Nanobody mutations against an S4 domain protein from Veillonellaceae

The surface that the nanobody covered on this Veillonellaceae S4 domain protein consisted of a short, partly hydrophobic helix and neighbouring loops bearing charged side chains. Every structure and outcome here was computed by modelling the complex and comparing predicted interfaces, and none was measured.

Target sequence: MKDIVIKTEKIQLDQFLKWADIVESGGQAGFLIADKKVIVNGEICTVKRKQLVTGDVIIIKDNGKYRLVGAK

Starting nanobody: QVQLVESGGGLVQAGGSLRLSCTASGYDFSRLNMAWYRQAPGKERELVAAIYTSGGTFYADSVKGRFTISRDNTKNTVSLQMDSLKPEDTAVYYCNALVEYPETGYLELFWGQGTQVTVSS

A model of the two together, with the target as the first chain:
């Protein structure tokens, strides 16, 4: 599991995927999310602008497991 | 609701070319992000190329420089030009459309029936 530091309290799912270098663009993020490859806190998420907070666990099928952590 | 009809698959020798085409109906095509996925036997399906409503594109690393995606909004079609084909490109290729539901932000991916591409050595 990789810890990904975010500088804000919240980040949208599509923005997180770019921030973590899982995708190159918001468009690519859309396809990944729509293909049900993204699991947020144990549930498949198909909402592109899902708000994520520190402590959230993100699983990307065939890629990895990530946890959002604060800078402080 | 979104209906997708693919064409252009077939058997081709390595190094050859094929052009896949897909016609979309049942939704405003100008609002669809379009893509091609492929699935080889025994493997997970993978995103091959996408073209967005903005005109921006994405290509998987394995096809960059060999495949070209394009769209024609007047004919409601998306095409995939596949050049320099390799045996590892053998798969069922699916046309895909992505719909965003603006009220909820939900994303839905629609699939065509698929067209077989076989690249012989």
């Amino acid at each position: 599991m990789k810890d990904i530091v975010i500088k804000t309290e919240k980040i949208q799912l599509d923005q997180f995927l770019k921030w973590a270098d899982i995708v190159e663009s918001g468009g690519q993020a859309g396809f990944l999310i729509a293909d049900k490859k993204v699991i947020v806190n144990g549930e498949i998420c198909t909402v592109k602008r899902k708000q994520l907070v520190t402590g959230d666990v993100i699983i990307i099928k065939d890629n990895g497991k990530y946890r959002l952590v604060g800078a402080k | 609701q979104v209906q997708l009809v693919e064409s252009g698959g077939g058997l081709v020798q390595a190094g050859g070319s094929l052009r896949l085409s897909c016609t979309a109906s049942g939704y405003d095509f100008s609002r669809l992000n379009m893509a091609w996925y492929r699935q080889a036997p025994g493997k997970e399906r993978e995103l091959v190329a996408a073209i967005y409503t903005s005109g921006g594109t994405f290509y998987a690393d394995s096809v960059k420089g060999r495949f070209t995606i394009s769209r024609d909004n007047t004919k409601n079609t998306v095409s995939l030009q596949m050049d320099s084909l390799k045996p590892e490109d053998t798969a069922v290729y699916y046309c895909n459309a992505l719909v965003e539901y603006p009220e909820t932000g939900y994303l839905e991916l629609f699939w065509g029936q698929g067209t077989q591409v076989t690249v012989s050595s």

Numbering runs sequentially along each chain rather than following an antibody scheme. The target's helix presented Gln28, Gly30, Phe31, Ile33, Ala34 and Asp35, flanked by Glu24 and a loop running from Thr46 to Arg49. The binder met this surface with its three variable loops (CDR1, CDR2 and CDR3) and part of its framework. Each design was compared with the parent, meaning the best design up to that point.

The A35F mutant looked like a large step backward in predicted binding. The binder's Ala35, in CDR1, had rested against the target's Phe31, and with phenylalanine there the complex could not be modelled reliably. A methyl group probably fitted where a second aromatic ring had no room. The starting design remained the parent.

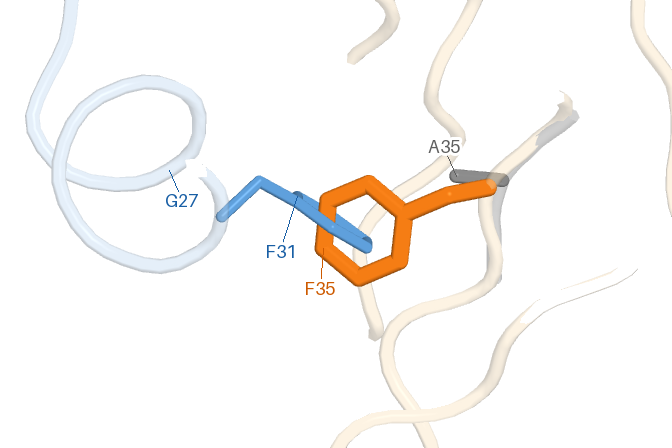
A35F laid onto the parent's pose near the target's Gly27 and Phe31, with the old side chain gray, the new one orange and target residues blue. Dashes in these pictures mark polar contacts in a single prediction; the text goes by what most predictions agree on, which may be fewer bonds.

For Y52H, in CDR2, the computed verdict was destabilizing for binding. Tyr52 had lain against the target's Gly27 and Phe31 and hydrogen bonded to the backbone of its Gln28. The smaller histidine only grazed Gly27, apparently offering nothing to offset those losses, and was not kept.

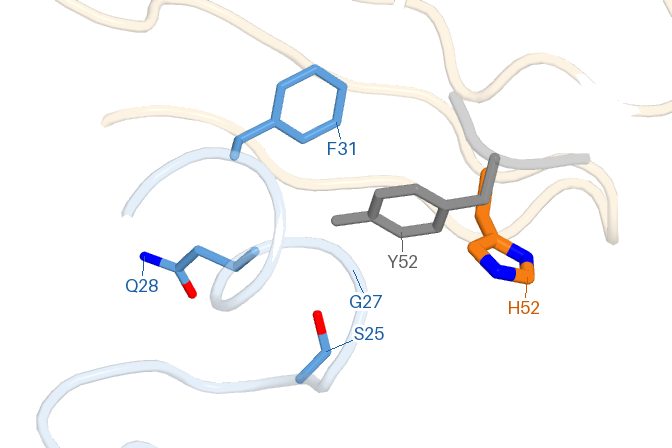
Y52H with the target's Ser25, Gly27, Gln28 and Phe31.

After G105S, in CDR3, the modelled interface was more stable. Gly105 had made a backbone-to-backbone hydrogen bond with the target's Lys48. Serine preserved it and added a side chain that leaned on the target's Arg49. That extra contact, and perhaps a less flexible loop, could explain the gain. This design became the parent.

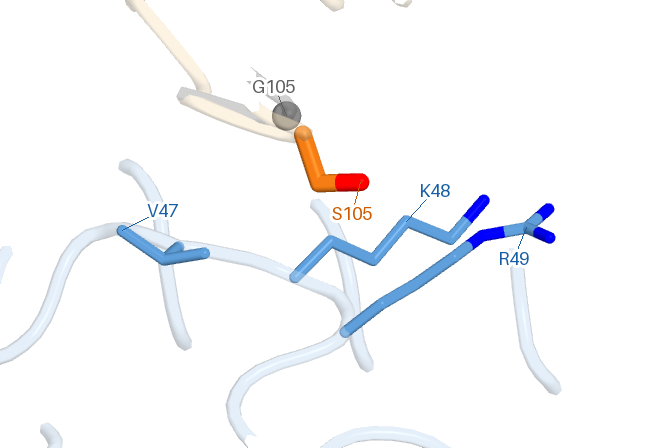
G105S beside the target's Val47, Lys48 and Arg49.

When Y52R was introduced, the complex was predicted to be much weaker. Tyrosine's fit against the target's Gly27, Gln28 and Phe31 gave way to a model with no dependable binding position. A long, positively charged side chain may have been hard to accommodate beside the helix. The parent kept Tyr52.

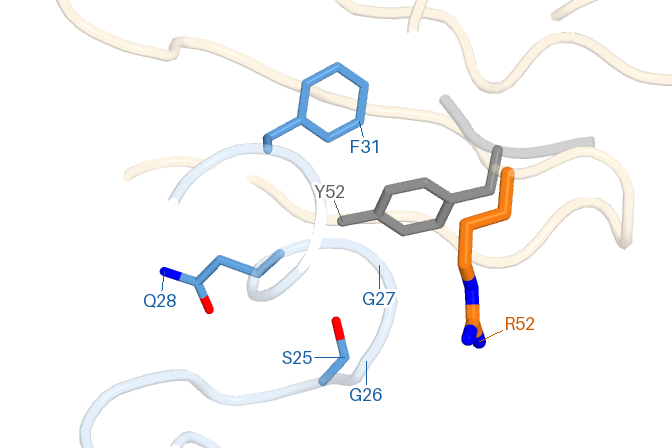
Y52R near the target's Ser25 to Gln28 and Phe31.

Y106E, in CDR3, looked like an improvement in the prediction. In the parent, Tyr106 had simply rested on the target's Thr46. Glutamate kept that contact and also hydrogen bonded to the threonine, as a carboxylate readily does with a hydroxyl. The bond may have helped, as may shedding the bulky ring. The mutation was carried forward with G105S.

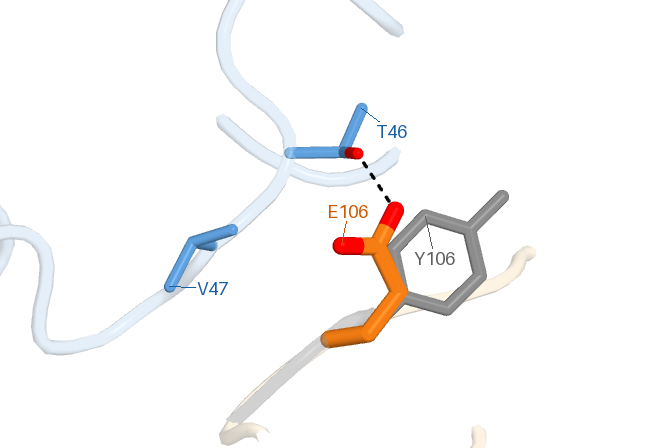
Y106E beside the target's Thr46 and Val47.

The verdict on D28T was neutral for predicted binding. Neither aspartate nor threonine at this CDR1 position of the binder touched the target consistently, so removing the charge presumably had little to disturb. The parent was unchanged.

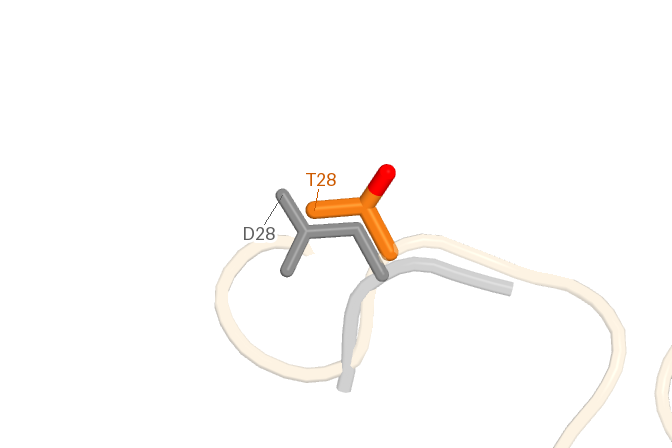
D28T, with no target residue close enough to be drawn.

With L98T, the interface was expected to be far less stable. Leu98, in CDR3, had covered the target's Gly30 and Phe31, whereas the threonine mutant had no credible docked structure. Glycine leaves a helix surface open for a partner's side chain, and the shorter, more polar threonine probably could not fill that space. Leu98 stayed.

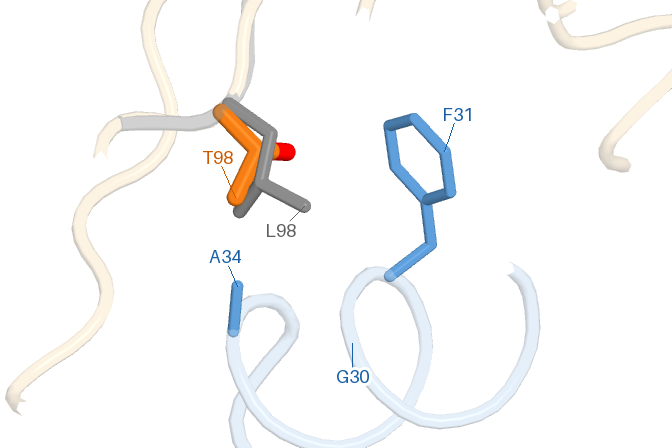
L98T facing the target's Gly30, Phe31 and Ala34.

When E100Y, S105R and L107W were introduced together in CDR3, the computed complex was much weaker. Glu100 had formed a salt bridge with the target's Lys48, Ser105 had engaged Lys48 and Arg49, and Leu107 had nestled between the helix and that loop. The mutant could not be placed with confidence. Lost charge pairing, an arginine beside basic residues and an oversized ring were all possible causes, but could not be separated. None of the mutations was kept.

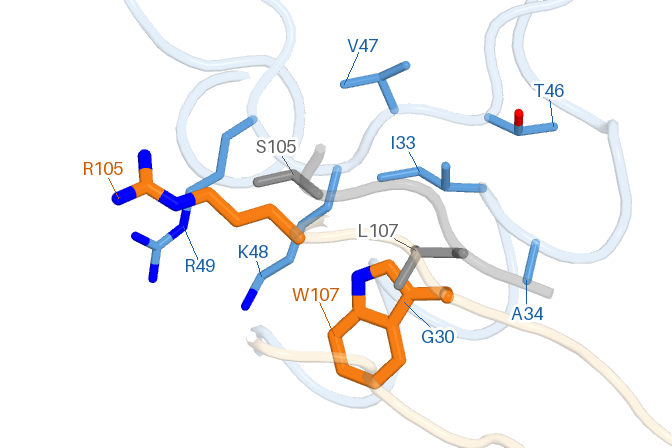
L107W and S105R near the target's Gly30, Ile33, Ala34 and Thr46 to Arg49.

The combination of Y52W, E106T and L109P looked like a major setback for predicted binding. Trp52 still lay on the target's Gly27, Gln28 and Phe31 but lacked tyrosine's hydrogen bond, and Thr106 only brushed Thr46 and Val47. In CDR3, Leu109 had covered the target's Phe31, Ala34 and Asp35, while proline made no lasting contact. The binder's Tyr37 gained a hydrogen bond to Asp35 and its Leu98 reached Ala34, evidently without compensating. Uncovering the helix was a plausible cause, though no mutation was isolated, and the set was dropped.

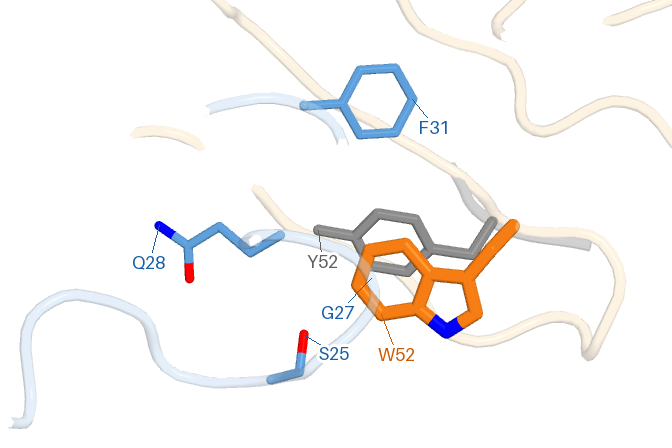
Y52W with the target's Ser25, Gly27, Gln28 and Phe31.

For N33D, Y52D and E106V together, the computed verdict was stabilizing. Asp33, in CDR1, sat on the target's Phe31 as asparagine had. Asp52 gave up tyrosine's contacts, and Val106 lost the hydrogen bond to the target's Thr46, only skimming it and Val47. In the framework, the binder's Lys64 regained a salt bridge with the target's Glu24, although its Asp61 also came near that like charge. These contacts did not explain the gain, and no single mutation could be credited. The design became the parent, showing that neither Tyr52 nor Glu106 was indispensable in the model.

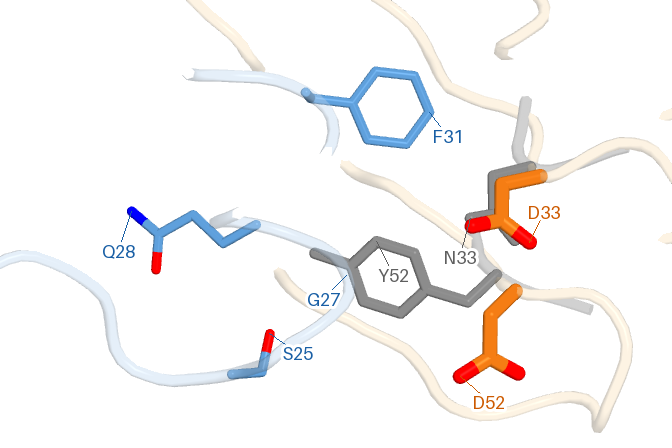
Y52D and N33D near the target's Ser25, Gly27, Gln28 and Phe31.

After L109W, the predicted interface was much less stable. Leucine had fitted against the target's Phe31, Ala34 and Asp35, but with tryptophan no trustworthy arrangement emerged. Although also hydrophobic, the broad, rigid indole was probably the wrong shape for this spot. The parent kept Leu109.

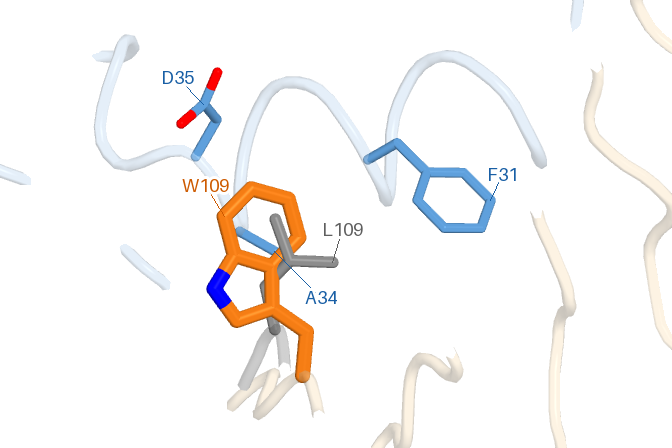
L109W beside the target's Phe31, Ala34 and Asp35.

With L109R, the modelled complex was far weaker. Arginine formed a salt bridge with the target's Asp35, touched Ala34 and hydrogen bonded to its backbone, and the binder's Tyr37 and Asp52 picked up contacts too. However, leucine's packing on Phe31 was gone, as was the backbone hydrogen bond between the binder's Leu107 and the target's Thr46. The new polar contacts seemed a poor trade for leucine's close fit, and the mutation was discarded.

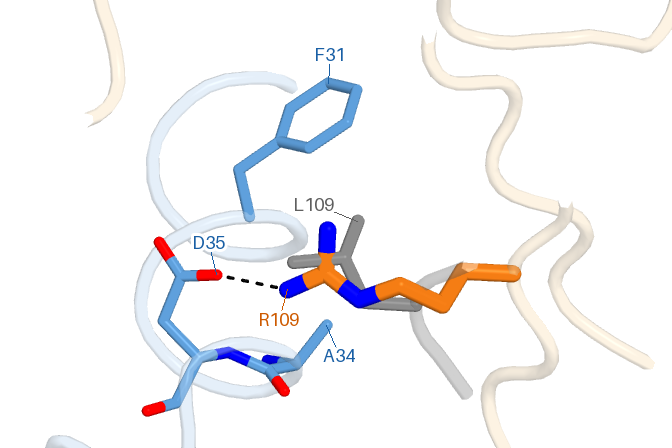
L109R beside the target's Phe31, Ala34 and Asp35.

The mutant carrying S105G, V106E and L109M looked like a long step backward in the prediction. Gly105 kept the backbone bond to the target's Lys48 but lost touch with Arg49, Glu106 restored the hydrogen bond to Thr46, and Met109 reached the same residues as leucine. Elsewhere, the binder's Glu100 lost its salt bridge with Lys48, and its Tyr37 shifted from Asp35 to Phe31. A loosened hold on the basic loop may have mattered, but the blame could not be assigned to one mutation. The parent stood.

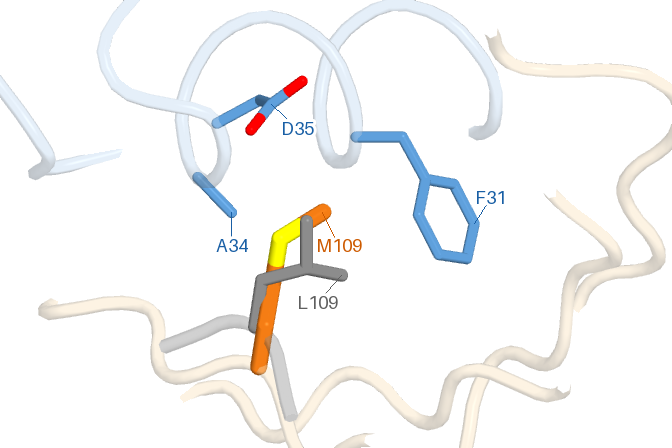
L109M beside the target's Phe31, Ala34 and Asp35.

A50L, in CDR2, was judged neutral for predicted binding. Alanine had touched only the target's Phe31, while leucine also reached Gly27 and Gln28. The salt bridge between the binder's Lys64 and the target's Glu24 disappeared, perhaps cancelling the added packing. The position evidently had room to spare, but Ala50 was retained.

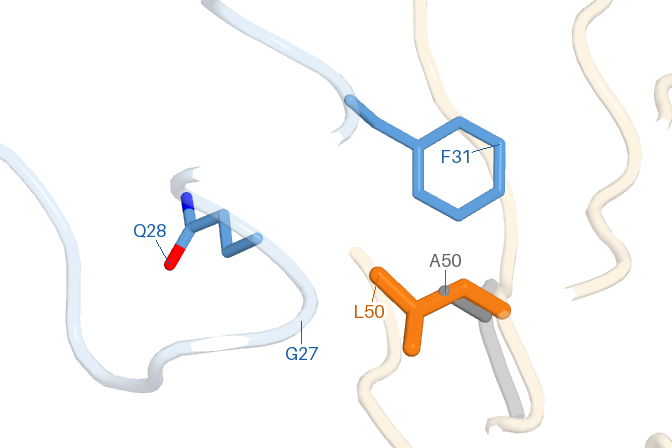
A50L with the target's Gly27, Gln28 and Phe31.

Following E100D, the computed interface was less stable. In this parent, Glu100 paired with both Lys48 and Arg49 of the target. Aspartate, with the same charge on a shorter side chain, reached only Lys48. Reach therefore seemed to matter, and a salt bridge gained between the binder's framework Glu44 and the target's Lys61 did not make up the difference. Glu100 stayed.

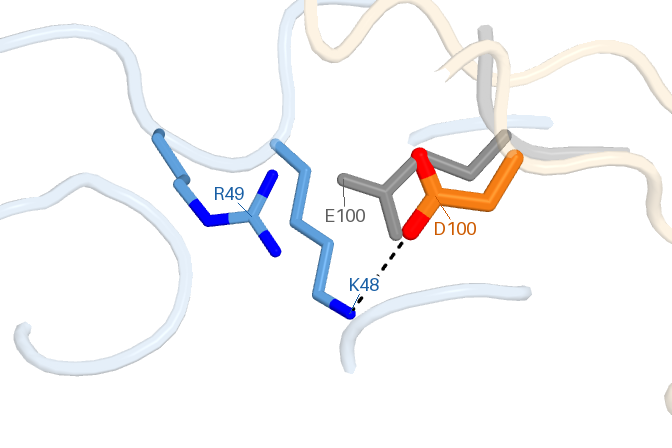
E100D facing the target's Lys48 and Arg49.

When L98M was introduced, predicted binding was about the same. Methionine covered the target's Gly30, Phe31 and Ala34 just as leucine did, while the binder's Tyr37 moved from Asp35 to Phe31. Taken with L98T, this suggested that the position needed a nonpolar side chain of roughly leucine's size, with some freedom of shape. The parent kept leucine.

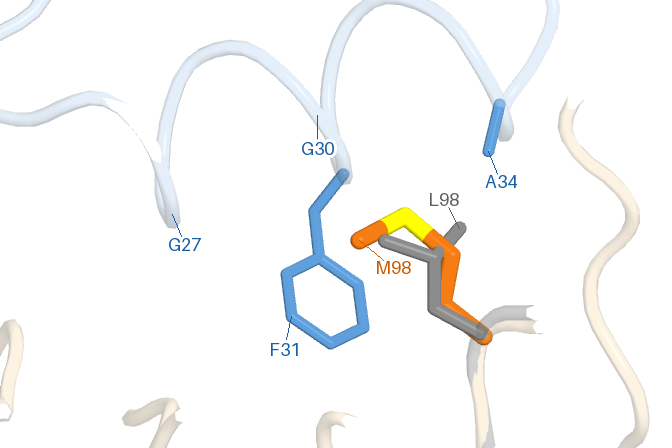
L98M against the target's Gly27, Gly30, Phe31 and Ala34.

Together, L98S, L107A and L109F looked like a severe loss for modelled binding. These CDR3 leucines had covered the target's helix from Gly30 to Asp35, and without them no convincing complex formed. Serine and alanine probably left gaps while phenylalanine added rigid bulk, although their separate effects were unknown. The leucines were retained.

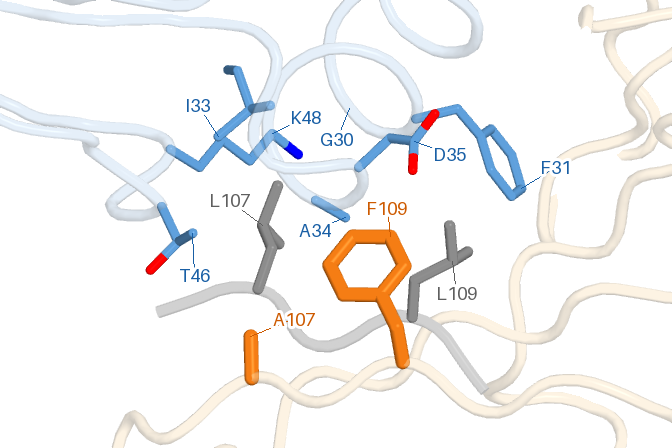
L109F and L107A laid onto the parent's pose near the target's Gly30, Phe31, Ile33, Ala34, Asp35, Thr46 and Lys48.

On F58G, the predicted verdict was strongly destabilizing. Phe58, in CDR2, had lain against the target's Gln28, whereas glycine made only glancing contact with Glu24, Ser25 and Gln28. Removing the ring likely stripped packing from this end of the helix, and glycine may also have loosened the binder's backbone. Phe58 stayed.

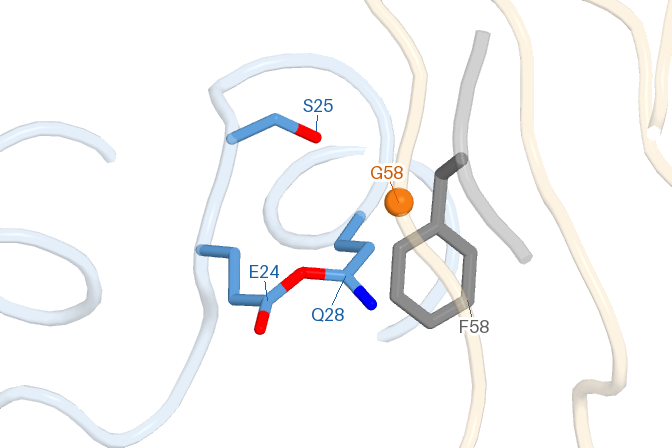
F58G near the target's Glu24, Ser25 and Gln28.

After L107Y, the interface was predicted to be far less stable. Leu107 had sat among the target's Gly30, Ile33, Ala34 and Lys48, its backbone hydrogen bonded to that of Thr46. The tyrosine mutant could not be docked reliably, probably because a long ring with a polar tip did not fit this recess. The parent was unchanged.

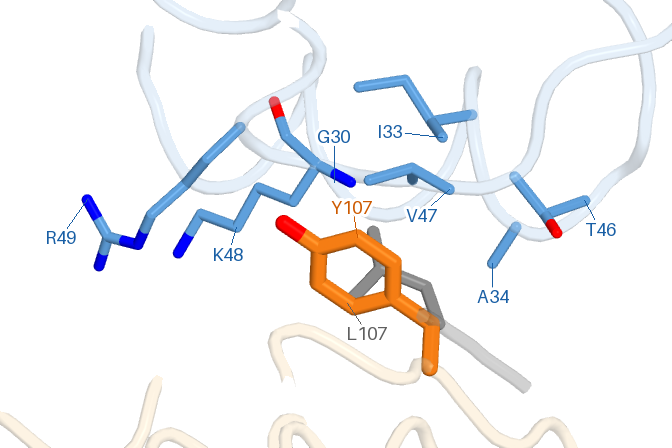
L107Y laid onto the parent's pose among the target's Gly30, Ile33, Ala34 and Thr46 to Arg49.

The best design overall carried N33D, Y52D, G105S and Y106V. Its interface was modelled with confidence, and its predicted binding was far better than that of the starting nanobody.

Final nanobody: QVQLVESGGGLVQAGGSLRLSCTASGYDFSRLDMAWYRQAPGKERELVAAIDTSGGTFYADSVKGRFTISRDNTKNTVSLQMDSLKPEDTAVYYCNALVEYPETSVLELFWGQGTQVTVSS

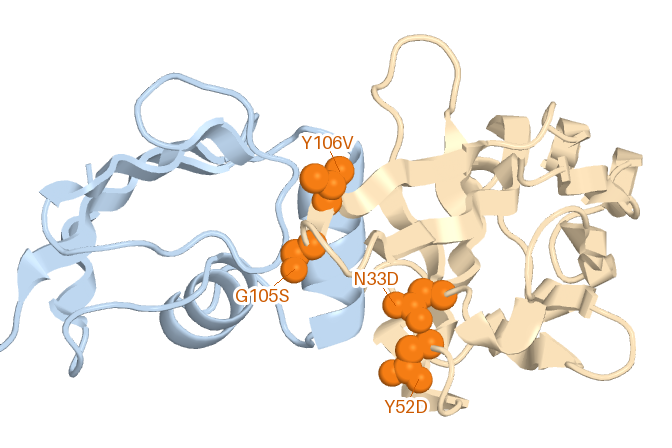
The whole final complex, with the target pale blue, the binder pale orange and side chains that differ from the start shown as orange spheres.

For this target, the predictions favored close nonpolar packing on the helix around Gly30, Phe31 and Ala34. The binder's leucines at 98, 107 and 109 carried that contact, with methionine an even substitute at 98. Alanine suited position 35 against Phe31, position 50 accepted alanine or leucine, and Phe58 covered Gln28. At the target's basic loop, the models preferred glutamate at 100, long enough to reach Lys48 and Arg49, and serine at 105, alongside backbone hydrogen bonds from 105 and 107. Asp33, Asp52 and Val106 were favored as a set, with their individual contributions unresolved.

The predictions argued against large aromatic rings at binder positions 35, 107 and 109, histidine or arginine at 52, and smaller side chains at 58, 98 or 100. They also disfavored trading the fit of Leu109 for a salt bridge to the target's Asp35.